# Mutating a minibinder against a RidA family protein

The target is a RidA family protein from Acetobacteraceae.

Target sequence: MISGTFAPAAIEHRAPLNRPREVRVRRVTGFDRSRNGFSRRLSDQCRQALRNGADSLATAGLSMQDVVRVVYLVRDADAFPACFPFLRDAFGEARPAATLRFVDGFDVDGMQIELELFARAGVSEPDRGTRLRDD

Starting binder sequence: QSDENPNYVTITLFQEGGKARFRPTVNGDEEEETEEERRRREERARRLLKAAIEFAAFYLGEDEEERRRRRR

Every structure here is a computer model, and every effect on binding is predicted from those models rather than measured.

## S2F+L48E+E54A+F58A

Problem: How does the starting design respond to one loop mutation and three in its first helix?

Solution: S2F+L48E+E54A+F58A is predicted to destabilize the complex and is dropped. Binder Leu48 originally rests on target Phe102, Glu54 on target Pro81, and Phe58 on target Phe84, Leu87 and Arg88. The variant cannot be placed reliably. The alanines may cover too little surface, but no mutation is tested separately.

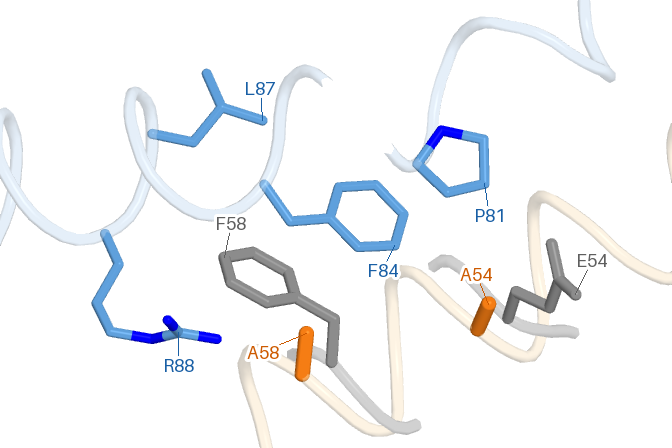
F58A and E54A near target Pro81, Phe84, Leu87 and Arg88, with old side chains gray, new ones orange and target residues blue. The close-ups each come from a single predicted structure, whose polar contacts are dashed; a bond that most other predictions lack is treated as absent in the text.

## I11Y+F55S+G61P+R69T

Problem: What follows from mutating the first strand, a loop and both helices together?

Solution: I11Y+F55S+G61P+R69T is inferior by the score, so the starting sequence remains the working design. Binder Phe55 lies against target Tyr72, Phe80, Phe84, Ala98 and Leu100. A small, polar serine probably suits that oily patch poorly, though the variant's position is too uncertain to confirm this.

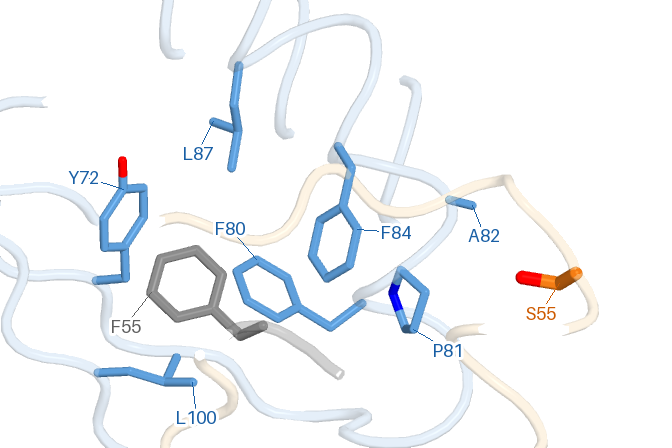
F55S superimposed on the earlier pose, with target Tyr72, Phe80, Phe84 and Leu100.

## L13V

Problem: What does a shorter side chain do at position 13 of the starting design's first strand?

Solution: L13V is expected to give a weaker binder and is set aside. Binder Leu13 meets target Ala98 through both side-chain packing and a backbone hydrogen bond. With valine, no dependable binding mode emerges, leaving the cause unclear.

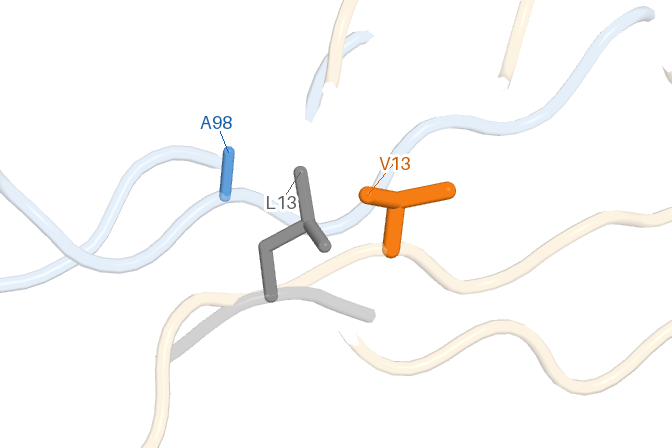
L13V beside target Ala98.

## L60F

Problem: How does an aromatic ring fare at the end of the first helix?

Solution: By the score, L60F is inferior, and leucine stays. Binder Leu60 only grazes target Arg95. The phenylalanine variant has no trustworthy placement, so contacts cannot explain the loss.

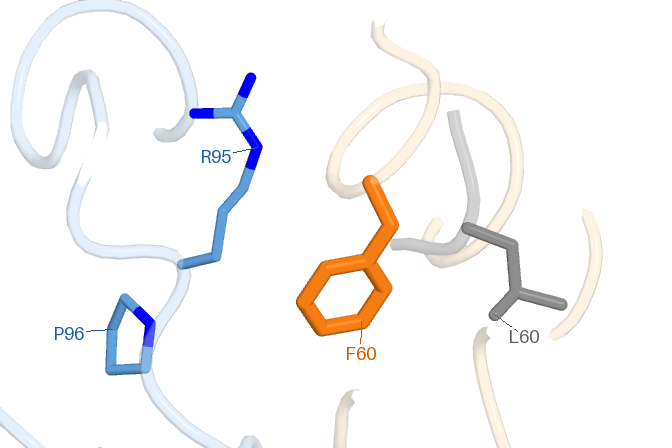
L60F near target Arg95 and Pro96.

## L48F+E54S+F58P+E66K

Problem: What happens when three first-helix mutations accompany a charge reversal in the second helix?

Solution: L48F+E54S+F58P+E66K is predicted to destabilize the complex and is discarded. It replaces binder side chains that touch target Phe102, Pro81 and Phe84, and its docking is uncertain. Proline lacks the amide hydrogen a helix uses, making binder Pro58 one plausible cause.

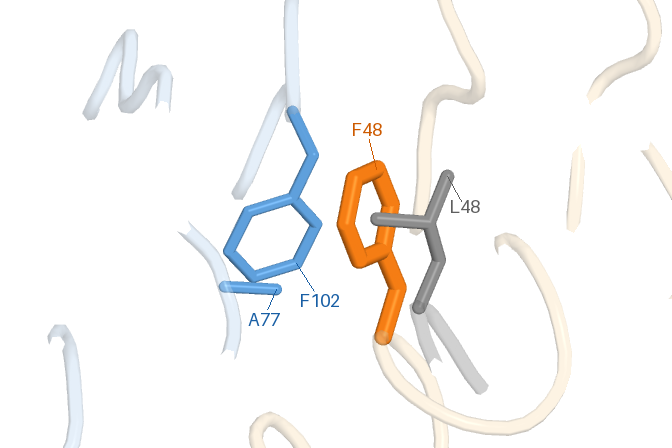
L48F beside target Ala77 and Phe102.

## T12D+F14W+L48E

Problem: What is the effect of two new acidic residues and a larger ring on the first strand?

Solution: T12D+F14W+L48E is predicted to stabilize the complex and becomes the working design. Binder Thr12 and Phe14 hardly reach the target, whereas Asp12 hydrogen-bonds to target Thr99 and Trp14 lies against target Ala97. Binder Glu48 keeps leucine's contact with target Phe102 and adds Ala77.

A carboxylate is a good partner for a hydroxyl, and tryptophan offers a broad packing surface. Together these gains may outweigh losses such as the salt bridge from binder Asp63 to target Arg88.

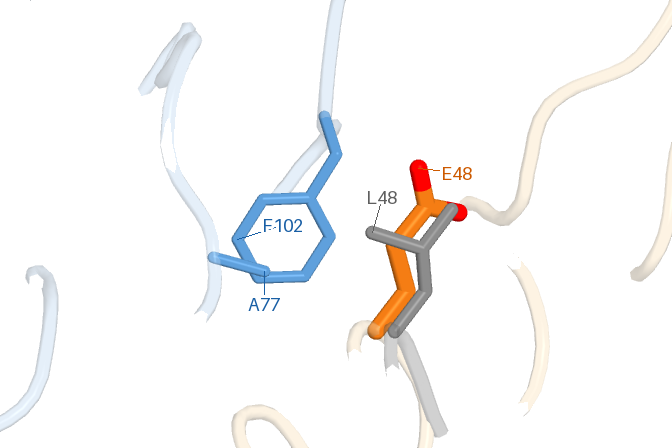
L48E with target Ala77 and Phe102.

## I11E+E48V+E54A+E66H

Problem: What comes of adding a glutamate to the first strand while removing three from the helices?

Solution: A weaker binder is expected from I11E+E48V+E54A+E66H, which is not kept. The binder docks differently, with position 11 pairing its backbone with target Arg24 instead of Leu100. Binder Val48 and Ala54 lose target Ala77 and Pro81 respectively, while His66 meets target Arg95. Charge beside the nonpolar target Leu100 may disfavor the original pairing.

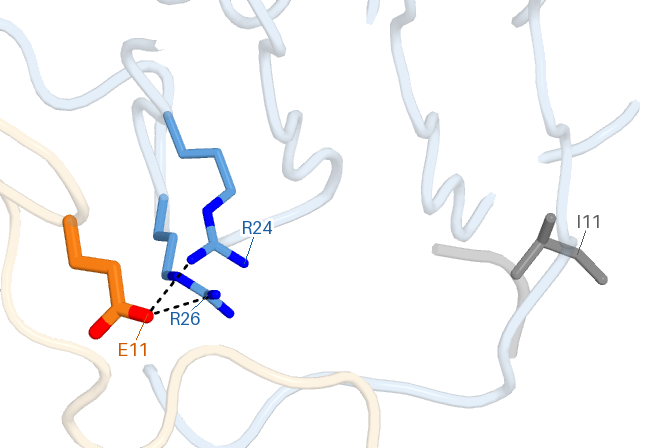
I11E near target Arg24 and Arg26, with the old binder superimposed on the new pose.

## Y59F

Problem: Does the hydroxyl of binder Tyr59, in the first helix, matter?

Solution: Y59F is superior by the score and is carried forward. Tyrosine hydrogen-bonds with target Arg95, while phenylalanine nestles against target Leu87, Arg88, Phe91 and Pro96. Without a hydroxyl that needs a polar partner, the ring can probably settle more easily into this largely nonpolar pocket.

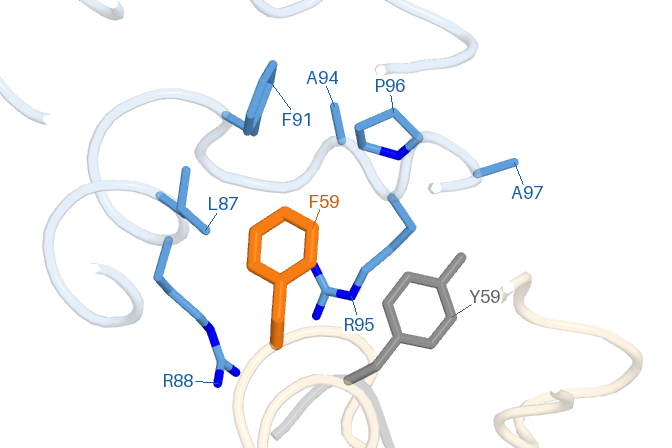
Y59F among target Leu87, Arg88, Phe91, Arg95 and Pro96.

## L13V with Asp12, Trp14, Glu48 and Phe59

Problem: How does valine at binder position 13 fare in the current working design?

Solution: Here L13V is expected to give a stronger binder, and it is adopted. Valine keeps the backbone hydrogen bond to target Ala98 but gives up leucine's packing on target Ala98 and Leu100. Elsewhere, binder Thr10 reaches target Thr99, and binder Arg44 hydrogen-bonds to the backbone of target Phe102.

Valine favors strands, which may help only once the surrounding residues hold the binder in place. The same mutation thus has opposite outcomes in two backgrounds.

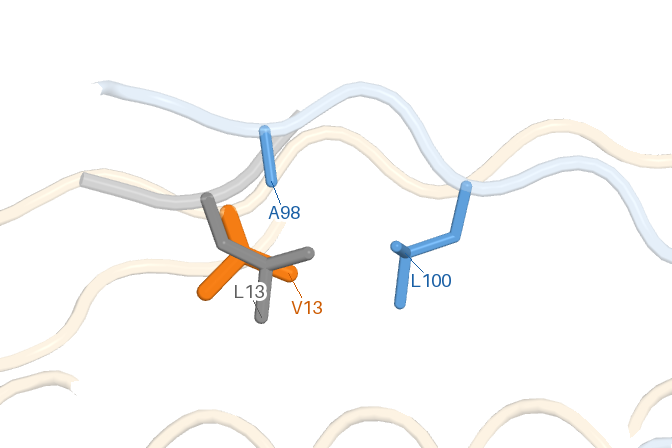
L13V with target Ala98 and Leu100, the old binder overlaid on the new pose.

## Y8M+E48D+F55L+F59L

Problem: What happens when three aromatic residues become aliphatic and an acidic one is shortened?

Solution: Y8M+E48D+F55L+F59L is predicted to destabilize the complex greatly and is rejected. In the working design, Tyr8 leans on target Arg101, Glu48 on target Phe102, and both Phe55 and Phe59 fill the hydrophobic surface around target Leu87. The variant finds no convincing position, perhaps because leucines cannot fill the space of those rings.

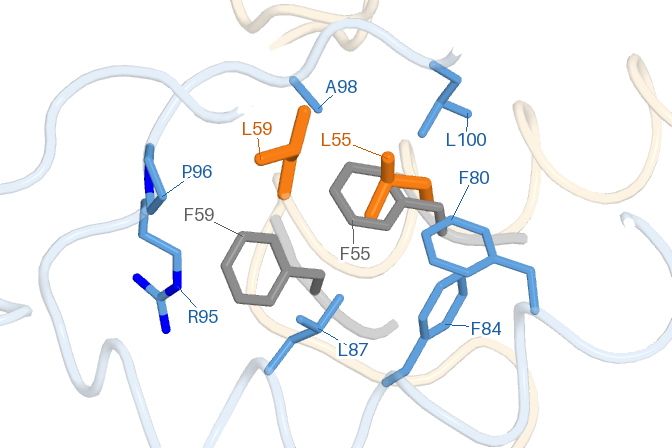
F55L and F59L with target Phe80, Phe84, Leu87, Pro96 and Leu100.

## T10M+I11W+E16Y

Problem: How does the first strand respond to three larger side chains?

Solution: T10M+I11W+E16Y is far inferior by the score, and the working design stands. Binder Thr10 normally touches target Thr99 and Arg101, and Ile11 pairs with target Leu100. The variant sits differently: Met10 and Trp11 merely brush target Arg24 and Arg26, while Tyr16 finds target Phe31. The added bulk may be incompatible with the original strand pairing.

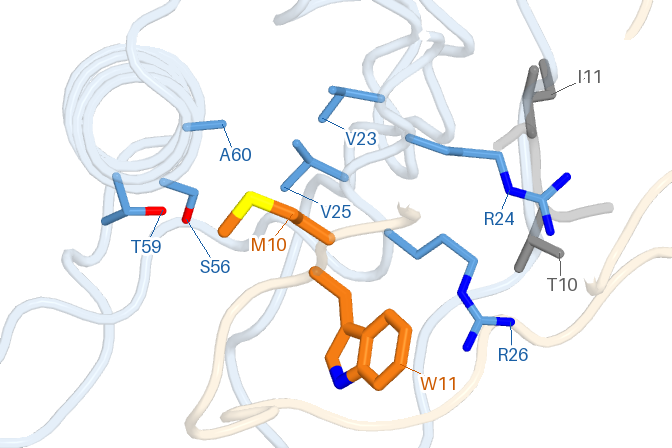
I11W and T10M near target Arg24, Val25 and Arg26, with the old binder overlaid on the new pose.

## L60F next to Phe59

Problem: What does phenylalanine at binder position 60 do now that its neighbor is also phenylalanine?

Solution: L60F leaves predicted stability about the same and is not adopted. Binder Leu60 already rests on target Arg95. The ring keeps that contact and adds target Pro96, so extra contact need not bring a benefit.

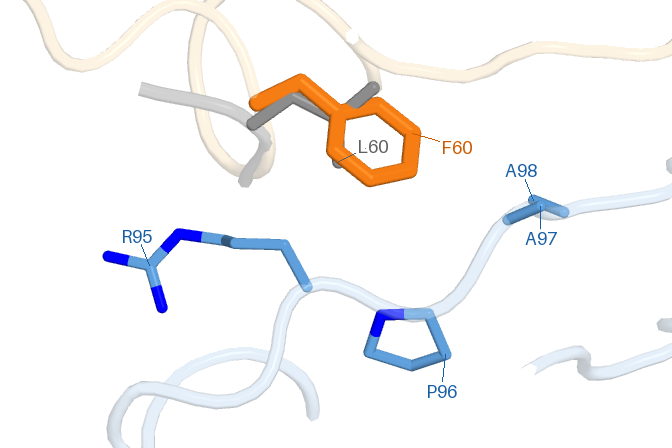
L60F beside target Arg95, Pro96, Ala97 and Ala98.

## Y8A+Q15R+R21K+F58G

Problem: What results from trimming two rings and placing arginine and lysine on the strands?

Solution: Y8A+Q15R+R21K+F58G is expected to be a much weaker binder and is dropped. Binder Ala8 loses tyrosine's contact with target Arg101. Gly58 keeps a backbone hydrogen bond to target Arg88 but no longer covers target Phe84 and Pro85. Binder Arg15 brings positive charge close to target Arg95, while position 21 stays off the interface. Lost packing, charge repulsion and a looser helix could all contribute.

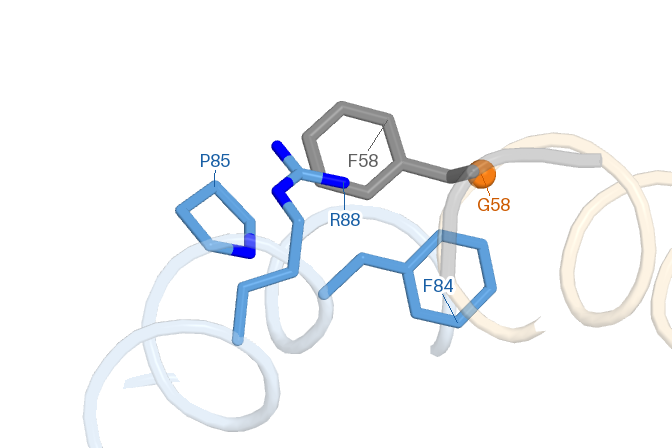
F58G with target Phe84, Pro85 and Arg88.

## N5E+A51T+F58M+L60F

Problem: How do an acidic loop residue and three first-helix mutations affect the complex?

Solution: N5E+A51T+F58M+L60F is predicted to stabilize it, and all four enter the working design. Binder Ala51 touches only target Ala77. Thr51 also hydrogen-bonds to that residue's backbone and reaches target Phe80, Pro81 and Phe102.

Binder Met58 retains packing on target Phe84 but not Pro85 or Arg88, Phe60 stays on target Arg95, and Glu5 makes no lasting contact. Better filling of the space at position 51 is a plausible explanation, though no variant isolates it.

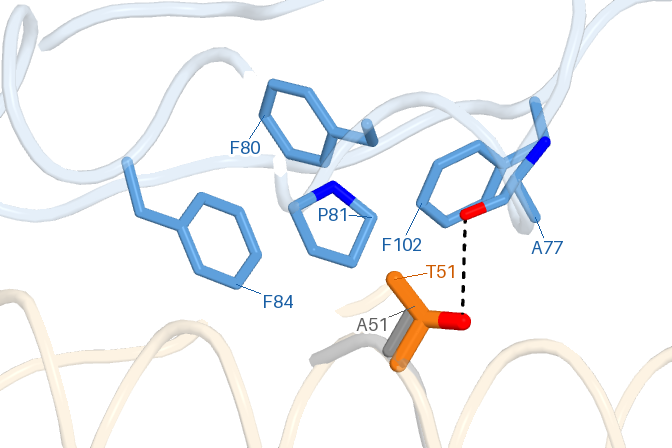
A51T among target Ala77, Phe80, Pro81, Phe84 and Phe102.

## T10V

Problem: What happens when a methyl group replaces the hydroxyl of binder Thr10 in the first strand?

Solution: A large destabilization is predicted for T10V, so threonine stays. Valine still touches target Arg101 but loses target Thr99, and binder Gly61 loses its backbone hydrogen bond to target Arg88. The polar surroundings may favor a hydroxyl, although these modest contact changes do not fully explain the size of the effect.

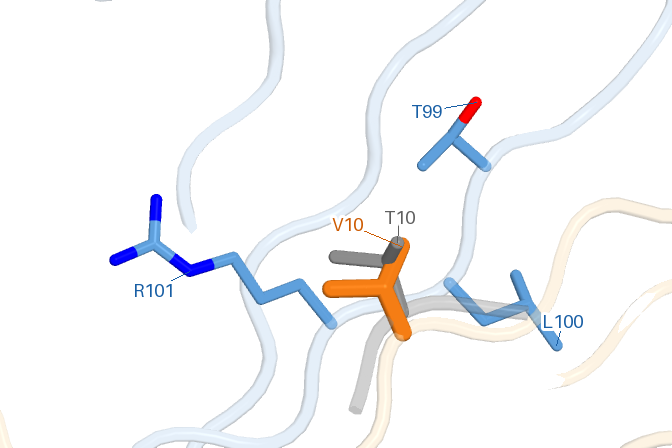
T10V beside target Thr99, Leu100 and Arg101.

## S2P+Y8A+P24Q

Problem: What follows from adding a loop proline, removing a second-strand proline and shortening binder Tyr8?

Solution: By the score, S2P+Y8A+P24Q is far inferior, and it is discarded. Binder positions 2 and 24 have no persistent target contact before or after, while Ala8 again loses target Arg101. A ring lying against that arginine appears useful, but the proline mutations could also alter the binder's fold.

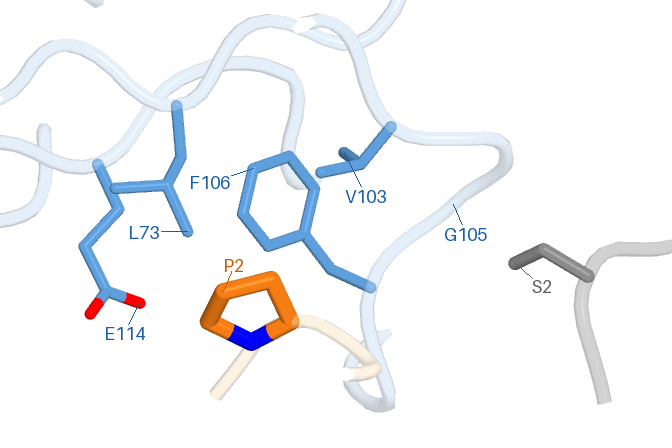
S2P with target Leu73, Val103, Gly105 and Phe106, the old binder superimposed on the new pose.

## N27K

Problem: What does a positive charge do at position 27 in the second strand?

Solution: N27K is expected to make a much weaker binder and is not kept. Neither asparagine nor lysine steadily touches the target. Elsewhere, binder Val13 loses target Leu100, and binder Arg44 and Gly61 lose hydrogen bonds, although binder Arg47 gains a salt bridge to target Asp78. The effect may be indirect, as no contact at position 27 explains it.

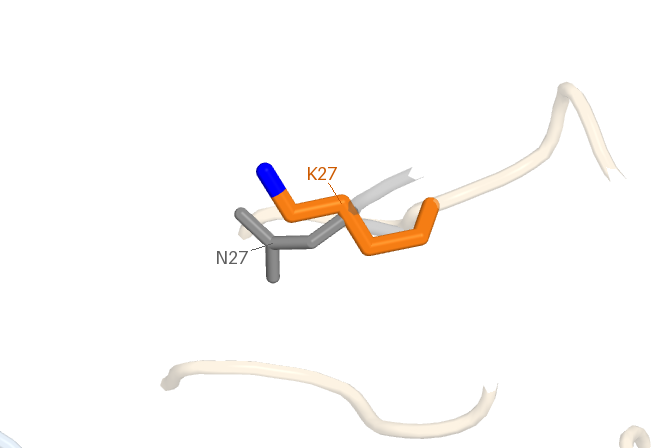
N27K with the old binder overlaid on the new pose and no target residue near enough to draw.

## I11M+E54D+F55P

Problem: How does a strand methionine fare alongside aspartate and proline in the first helix?

Solution: I11M+E54D+F55P is predicted to destabilize the complex severely and is rejected. Binder Ile11 pairs with target Leu100, Glu54 touches target Pro81 and Phe84, and Phe55 occupies the target's aromatic patch. The variant cannot be docked with any certainty. Proline both removes the ring and tends to break helices, making it a likely contributor.

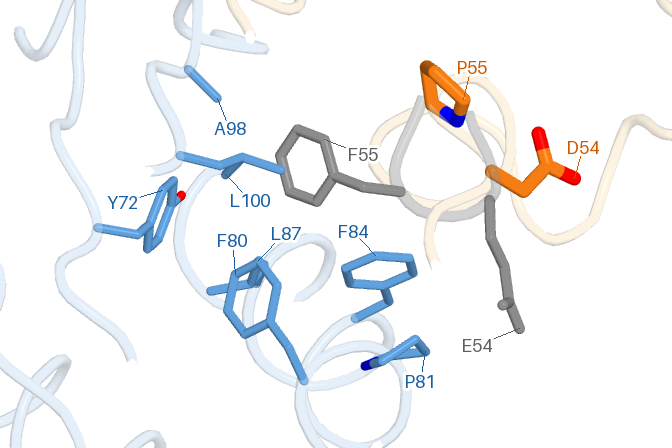
F55P and E54D near target Tyr72, Phe80, Pro81 and Phe84.

## T51I

Problem: What changes when binder Thr51, in the first helix, becomes nonpolar isoleucine?

Solution: T51I is about level by the score, so threonine is retained. Isoleucine loses the hydrogen bond to the backbone of target Ala77 but keeps the packing on target Ala77, Phe80, Pro81 and Phe102. This suggests that the hydrogen bond is dispensable if a branched side chain fills the space.

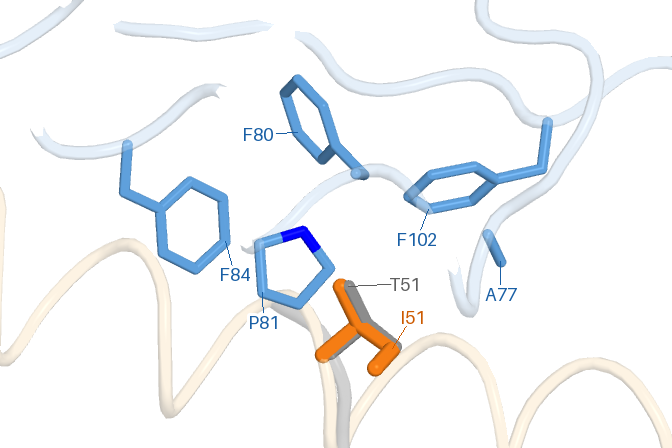
T51I among target Ala77, Phe80, Pro81, Phe84 and Phe102.

## The final design

The best design carries N5E+T12D+L13V+F14W+L48E+A51T+F58M+Y59F+L60F. It is expected to be a far stronger binder than the start, and its interface is modelled with confidence.

Final binder sequence: QSDEEPNYVTIDVWQEGGKARFRPTVNGDEEEETEEERRRREERARRELKTAIEFAAMFFGEDEEERRRRRR

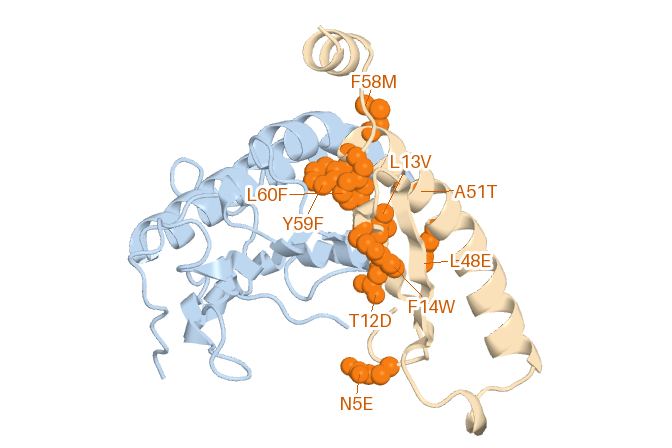
The final complex, with the target pale blue, the binder pale orange and side chains that differ from the start as orange spheres.

## What does this target want from a binder?

The predictions favor a strand whose backbone pairs with target Leu100 and Ala98 through binder Ile11 and Val13. Along it, they favor a ring at position 8 against target Arg101 and threonine at 10 beside target Thr99. Binder Asp12 and Trp14, introduced together with Glu48, add a hydrogen bond and broad packing.

They also favor a helix covering the target's hydrophobic face. Binder Phe55 sits among target Tyr72, Phe80 and Phe84, and phenylalanine outperforms tyrosine at 59, near target Leu87 and Phe91. Binder position 51 accepts threonine or isoleucine, and position 58 suits a sizeable nonpolar residue such as phenylalanine or methionine.

Variants that shrink binder Tyr8 or Phe55, put proline or glycine in this helix, or replace Ile11 all fare worse in the predictions, though always alongside other mutations. T10V and N27K are each strongly disfavored alone. The effects of L13V and L60F depend on the rest of the binder, so a mutation is worth reassessing once the interface around it changes.